A binder for this site on TusD, a bacterial sulfurtransferase complex subunit, has to satisfy two kinds of chemistry at once. Helices present leucine, valine and alanine side chains that can only be matched by shape, while the neighbouring strand offers backbone groups that need hydrogen-bond partners. The designs compared here were variants of a nanobody directed at that surface. Both the structures and the direction of each binding change were computational predictions, unconfirmed by measurement.

The target sequence: MIFSLAVYGAPYSSQASDSAYRFAAAALAGGHSIYRLFFYADGVHNATRLAAPPQDELDLPQRWRTLIQAHKIDSVVCIAAALRRGIINREEAERYERDADNLAPGFEISGLGQLVDAAVHSDRLVTFGD

The starting nanobody: EVQLLESGGGEVQPGGSLRLSCAASGFTVSDYWMSWYRQAPGKQREWVSVILDDGDISYAESVKGRFTISRDNAKNTLYLQMSSLRAEDTAVYYCAKLEFVNRLFVLYWGQGTLVTVKP

Structure prediction before any mutation:
Amino acid sequence: MIFSLAVYGAPYSSQASDSAYRFAAAALAGGHSIYRLFFYADGVHNATRLAAPPQDELDLPQRWRTLIQAHKIDSVVCIAAALRRGIINREEAERYERDADNLAPGFEISGLGQLVDAAVHSDRLVTFGD
Amino acid sequence: EVQLLESGGGEVQPGGSLRLSCAASGFTVSDYWMSWYRQAPGKQREWVSVILDDGDISYAESVKGRFTISRDNAKNTLYLQMSSLRAEDTAVYYCAKLEFVNRLFVLYWGQGTLVTVKP
Repeated sequence: MIFSLAVYGAPYSSQASDSAYRFAAAALAGGHSIYRLFFYADGVHNATRLAAPPQDELDLPQRWRTLIQAHKIDSVVCIAAALRRGIINREEAERYERDADNLAPGFEISGLGQLVDAAVHSDRLVTFGD
Repeated sequence: EVQLLESGGGEVQPGGSLRLSCAASGFTVSDYWMSWYRQAPGKQREWVSVILDDGDISYAESVKGRFTISRDNAKNTLYLQMSSLRAEDTAVYYCAKLEFVNRLFVLYWGQGTLVTVKP
């Protein structure tokens, strides 16, 4: 079965991202495939390379990066939601005259059309949010 | 019951223009994400444009600057204004309603309208 996931929750403020990660890992272990991960709203916070959780908490953004790299998953962060929340790549940092960029490797910033595209290329598009 | 009826397709020469319409019934277009998709012969269906319920708009890179999505809430109708048409735009164009149902993102399709750009 081909899945795409839409993740609306930040890694540390709700269980939505952890639930999505567990679903993705289980689906891949079960021999299914993931066409796209799409991070929207507060879910864009999963894609920063700068988050530093306390040692006694799960480093969920790091686990996402590991899973994405291991399976070559197409992973997209919504540009409008990301920029509003301070998640930015080098190109957009230059465009908006910011002096830093923080998008983690393996994620791409793109428009909402990537979610809409995933809906037609997946058997299921599953959402994770609160 | 959700129904979507596309119209406005036809044959056009390269560089020409067409306006596609999607008459909706069973729901209010301004309450949902509405999208255009297209499918060329022998190809997978691909996304073209989307308008959100708040009015925010996005386009596929291949049509950006040439196509304009809009809606007329009084007529409950979605439009796609196509200009500078090319041979690769030849496809059946589909209107779609998009919504979240029980943690799934679901599409409702129209019947499609054929656009043919002559060489």

Residues are numbered sequentially along each chain, without an antibody numbering scheme. At the start, the nanobody's framework and all three CDR loops covered the target's L112 to V120 helix, and CDR3 also paired with the target strand at L125 and T127. Each round was compared with the parent sequence, meaning the best design up to that point.

The first round made the replacement L52N in CDR2, and the variant ranked better. The leucine had rested against target L112. Asparagine kept that contact and added a hydrogen bond to target Y40, while binder V50 also came against L112. The position probably suited a side chain able to pair with the tyrosine hydroxyl beside the hydrophobic patch. L52N was carried forward.

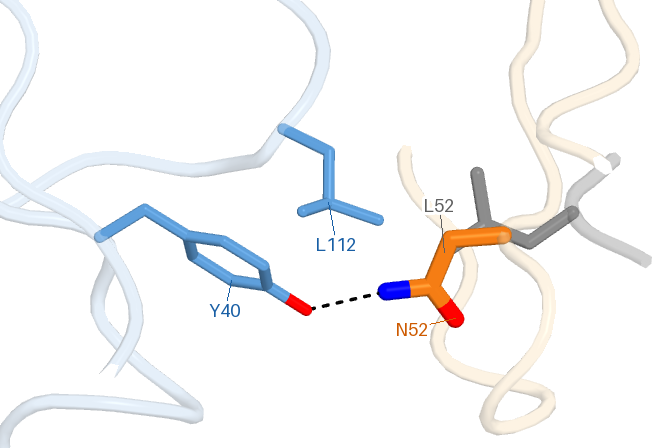
L52N beside target Y40 and L112, with the old side chain in gray, the new one in orange and target residues in blue. Dashes in these pictures mark polar contacts in a single prediction; some don't hold up in repeat predictions, and the text doesn't count them.

Next, F105L in CDR3 outperformed the parent sequence in silico by a wide margin. Both residues lay against target L125 and shared a main-chain hydrogen bond with it, but leucine touched target A119 where phenylalanine had touched L115. Binder F100 also traded target Y8 for L125. Although some neighbouring contacts were lost, the smaller side chain seemed to seat the loop better between helix and strand. F105L was kept.

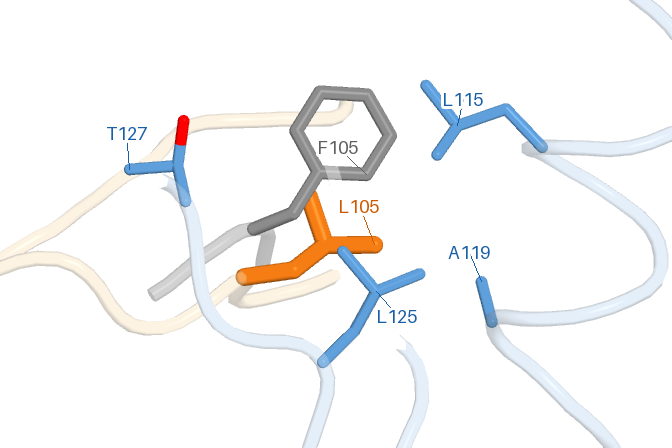
F105L with target L115, A119, L125 and T127.

At the same position, L105R ranked far worse. The leucine had been wedged against target A119 and L125, whereas the arginine variant could not be placed reliably on the target. Burying a charge among those nonpolar groups would be costly, which was the likely difficulty.

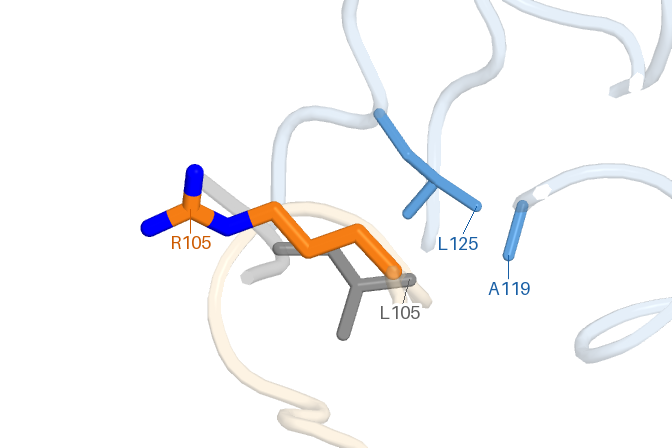
L105R near target A119 and L125, with the variant laid onto the earlier design's pose.

S35F, in CDR1, was predicted to destabilize the complex severely. The serine had only grazed target V116, and with phenylalanine no trustworthy binding arrangement emerged. A light contact need not mean spare room, and the ring may have crowded the helix or the binder's own side chains.

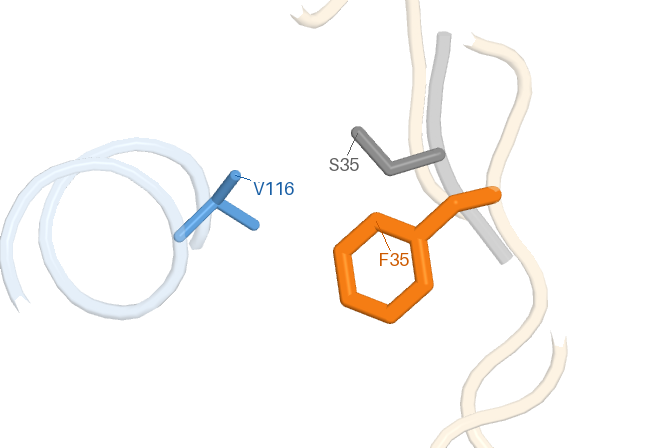
S35F next to target V116.

The CDR3 replacement L98W also underperformed badly in silico. Leucine had contacted target V116, and tryptophan spread across L115, V116 and A119. Meanwhile, binder L107 lost target A119 and binder W109 lost target V120, suggesting that the indole made its contacts by displacing its neighbours. L98 stayed.

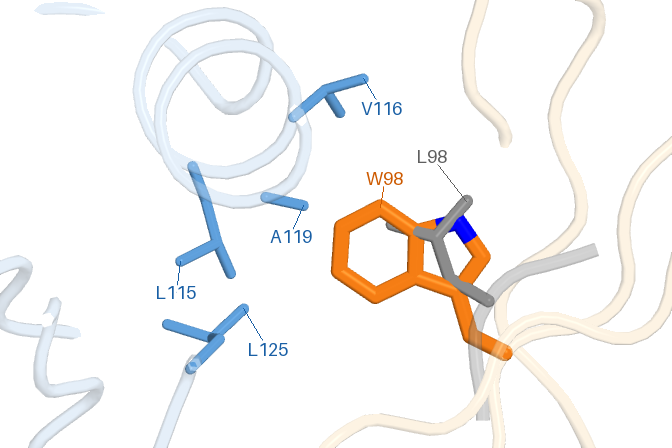
L98W among target L115, V116, A119 and L125.

S58T+F100L, spanning CDR2 and CDR3, ranked worse than the parent sequence. Serine had sat against target L112, while threonine only brushed G111, L112 and G113. At binder position 100, leucine kept target T127 but no longer reached L125, and binder L98 and L105 lost their respective contacts with target V116 and A119. Looser packing was a plausible cause, though either replacement could have been responsible.

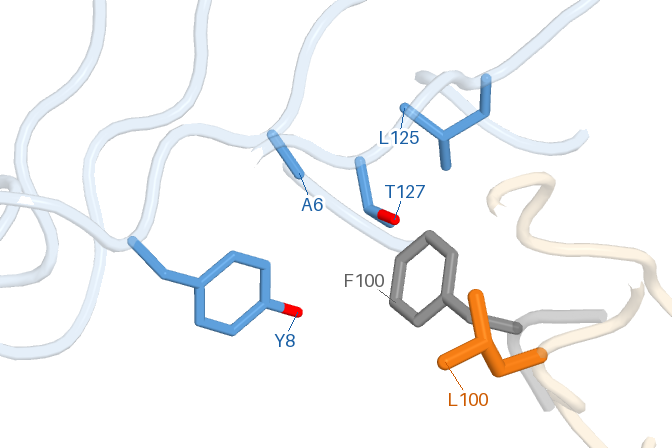
F100L with target A6, Y8, L125 and T127.

For R103K+L107F, both in CDR3, the prediction was a strongly destabilized complex. Arginine had lain against target T127 and paired with its backbone, and leucine had covered target A119. The variant's placement was too uncertain for new contacts to be read. An aromatic ring might have been too bulky over A119, but its effect could not be separated from that of the lysine.

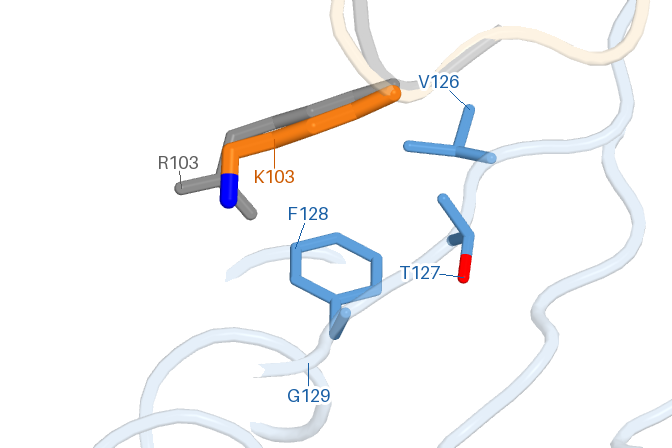
R103K alongside target V126, T127, F128 and G129.

V50L in CDR2 underperformed the parent sequence in silico. Valine and leucine both contacted target L112 and V116, so the differences lay nearby. Binder N52 lost its hydrogen bond to target Y40, binder W33 came away from the same tyrosine, and binder Y37 stopped packing against V116. Despite gains elsewhere, the larger side chain appeared to unsettle a closely fitted cluster.

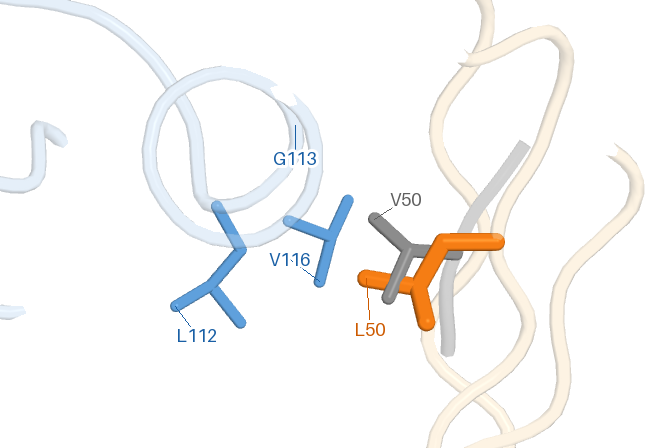
V50L facing target L112, G113 and V116.

The CDR2 and CDR3 combination V50I+R103Q ranked far worse. Isoleucine retained the contacts with target L112 and V116, and glutamine preserved the backbone pairing with target T127 while adding hydrogen bonds to that residue. However, binder F100 lost target L125 and binder L105 lost target A119. The extra polar contacts apparently did not repay the lost packing, though neither replacement was tested alone.

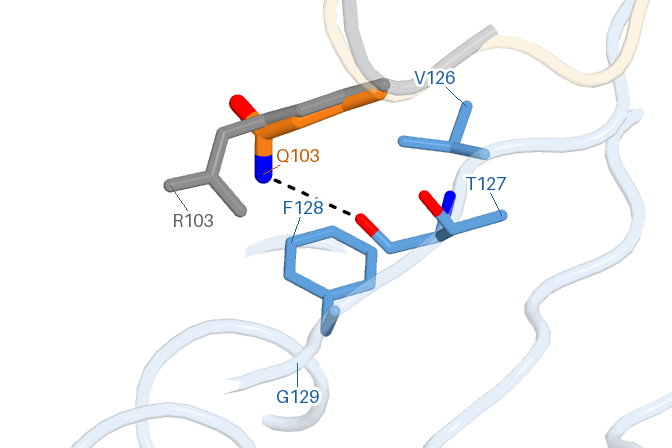
R103Q alongside target V126, T127, F128 and G129.

Back in CDR3, L105W was predicted to be heavily destabilizing. Tryptophan kept the packing and backbone bond with target L125 and formed a hydrogen bond to T127, but it exchanged A119 for L115, and binder F100 lost its hold on L125. The earlier phenylalanine had likewise contacted L115 and L125, which suggested that aromatic rings sat less comfortably here than leucine.

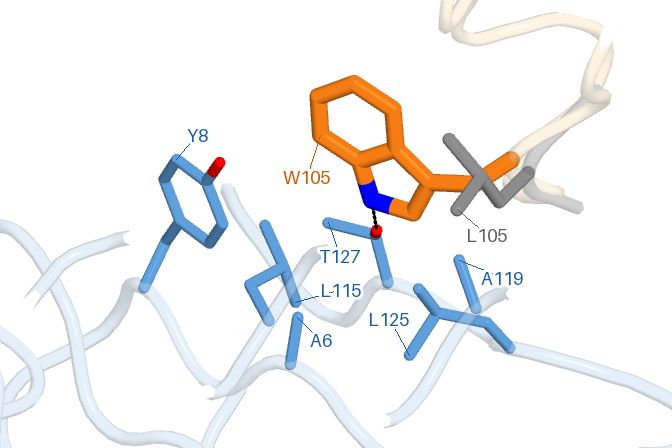
L105W surrounded by target A6, Y8, L115, A119, L125 and T127.

The adjacent CDR2 replacements I57F+S58R underperformed greatly in silico. Isoleucine had made glancing contact with target L112, and phenylalanine found no consistent partner. Arginine reached target G111 as well as the L112 that serine had touched. In CDR3, binder F100 and L105 again lost target L125 and A119, respectively, so the combined bulk may have shifted the whole binding face.

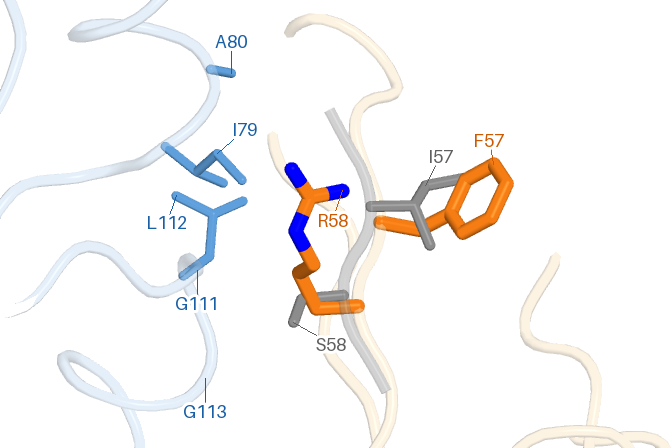
I57F+S58R near target I79, A80, G111, L112 and G113.

D56Y, also in CDR2, ranked worse. Aspartate had formed a salt bridge with target R84 and touched L112, and tyrosine gave up both for a contact with A80. Binder F100 also lost target L125. A ring against a single methyl group was probably poor compensation for the charge pair. The parent sequence still carried only L52N+F105L.

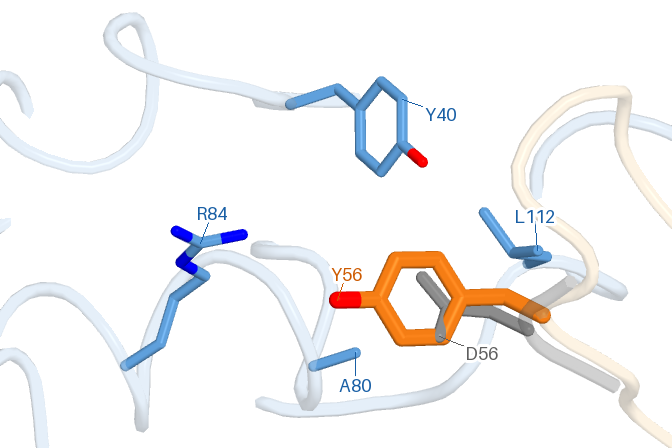
D56Y with target Y40, A80, R84 and L112.

S58D+L107I, in CDR2 and CDR3, was predicted to stabilize the complex. Where serine had simply touched target L112, aspartate lay against G111, L112 and G113 and hydrogen-bonded to the backbone of L112 and G113. The first turn of a helix exposes amide groups that suit a carboxylate well. Isoleucine covered target A119, as leucine had. Helix capping was therefore an attractive explanation, but the gain belonged to the pair, and both replacements entered the parent sequence.

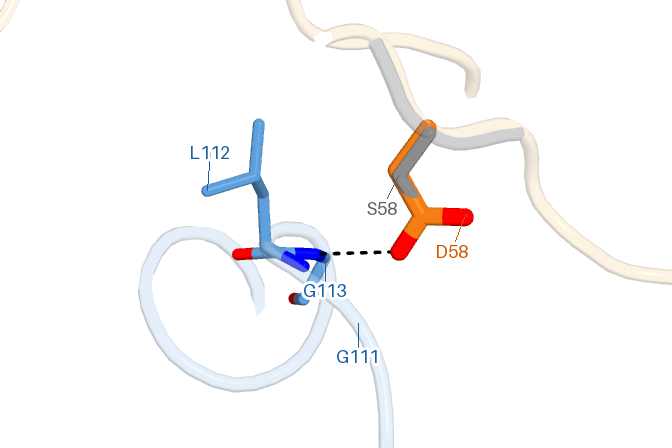
S58D at target G111, L112 and G113.

W33M in CDR1 ranked about level with this new parent sequence. Tryptophan had contacted target F38, Y40, L112 and L115, whereas methionine kept only the leucines, and the salt bridge from binder D56 to target R84 disappeared. The contacts did not explain why those losses were tolerated, unless covering the leucines was the position's main role. W33 was retained.

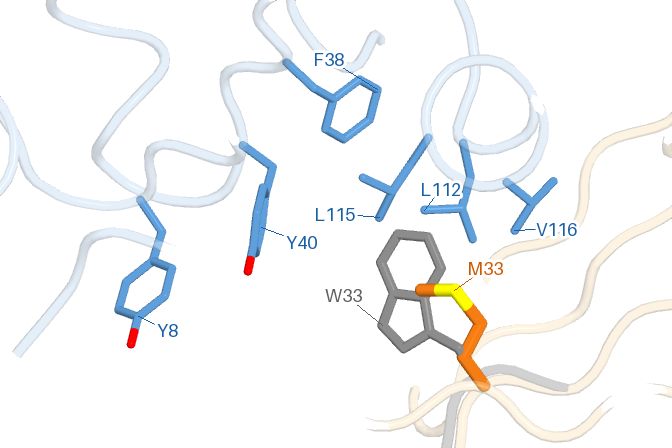
W33M among target Y8, F38, Y40, L112, L115 and V116.

With L104G+L105K in CDR3, the design ranked far worse. Binder L104 had rested on target R124, and binder L105 had engaged target A119 and L125. Neither new residue held a stable contact, so the backbone bond to L125 vanished, as did the hydrogen bond from binder Y37 to the backbone of target V116. A more flexible loop, a charge at a nonpolar site or both could have caused this, and the pair was discarded.

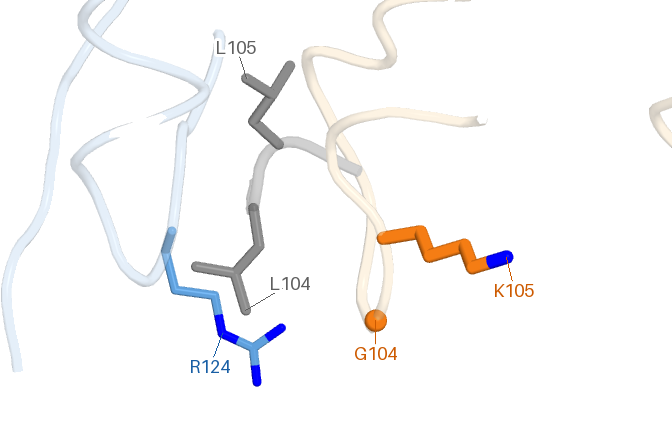
L104G+L105K near target R124, with the old binder laid onto the new pose.

The best design of the series carried L52N+S58D+F105L+L107I. It ranked far better than the start, and its interface was modelled with confidence.

Its sequence: EVQLLESGGGEVQPGGSLRLSCAASGFTVSDYWMSWYRQAPGKQREWVSVINDDGDIDYAESVKGRFTISRDNAKNTLYLQMSSLRAEDTAVYYCAKLEFVNRLLVIYWGQGTLVTVKP

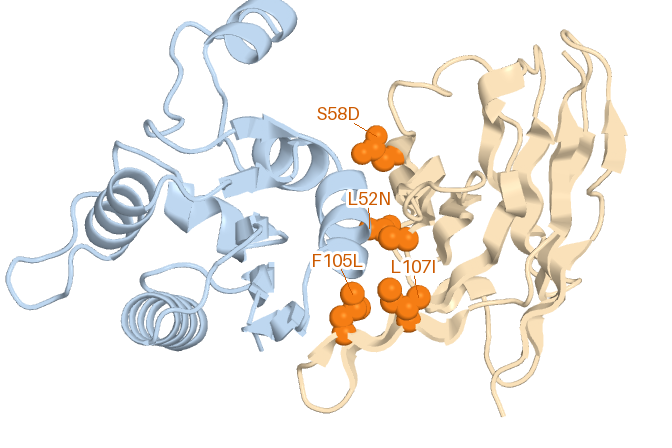
The whole final complex, with the target in pale blue, the binder in pale orange and side chains that differ from the start as orange spheres.

Overall, the predictions favored a closely fitted hydrophobic face over the target's L112 to V120 helix, built from binder framework aromatics Y37, W47 and W109 and the aliphatic V50, L98 and I107. Binder position 33 accepted tryptophan or methionine. Along the target strand, the preferred design paired the backbones of binder residues 103 and 105 with target T127 and L125, with binder F100 lying across both. The clearest preference was for leucine at 105, which outranked aromatic and positively charged alternatives.

At the rim, the predictions favored short polar side chains with specific partners: binder N52 and D54 at target Y40, binder D56 at target R84, and binder D58 at the start of the helix, although D58 was only assessed together with I107. They argued against extra bulk at binder positions 35, 50, 98 and 105, a positive charge at 105, and exchanging the aspartate at 56 for a ring. Added contacts generally did not improve predicted binding when they came with a larger side chain that disturbed its neighbours.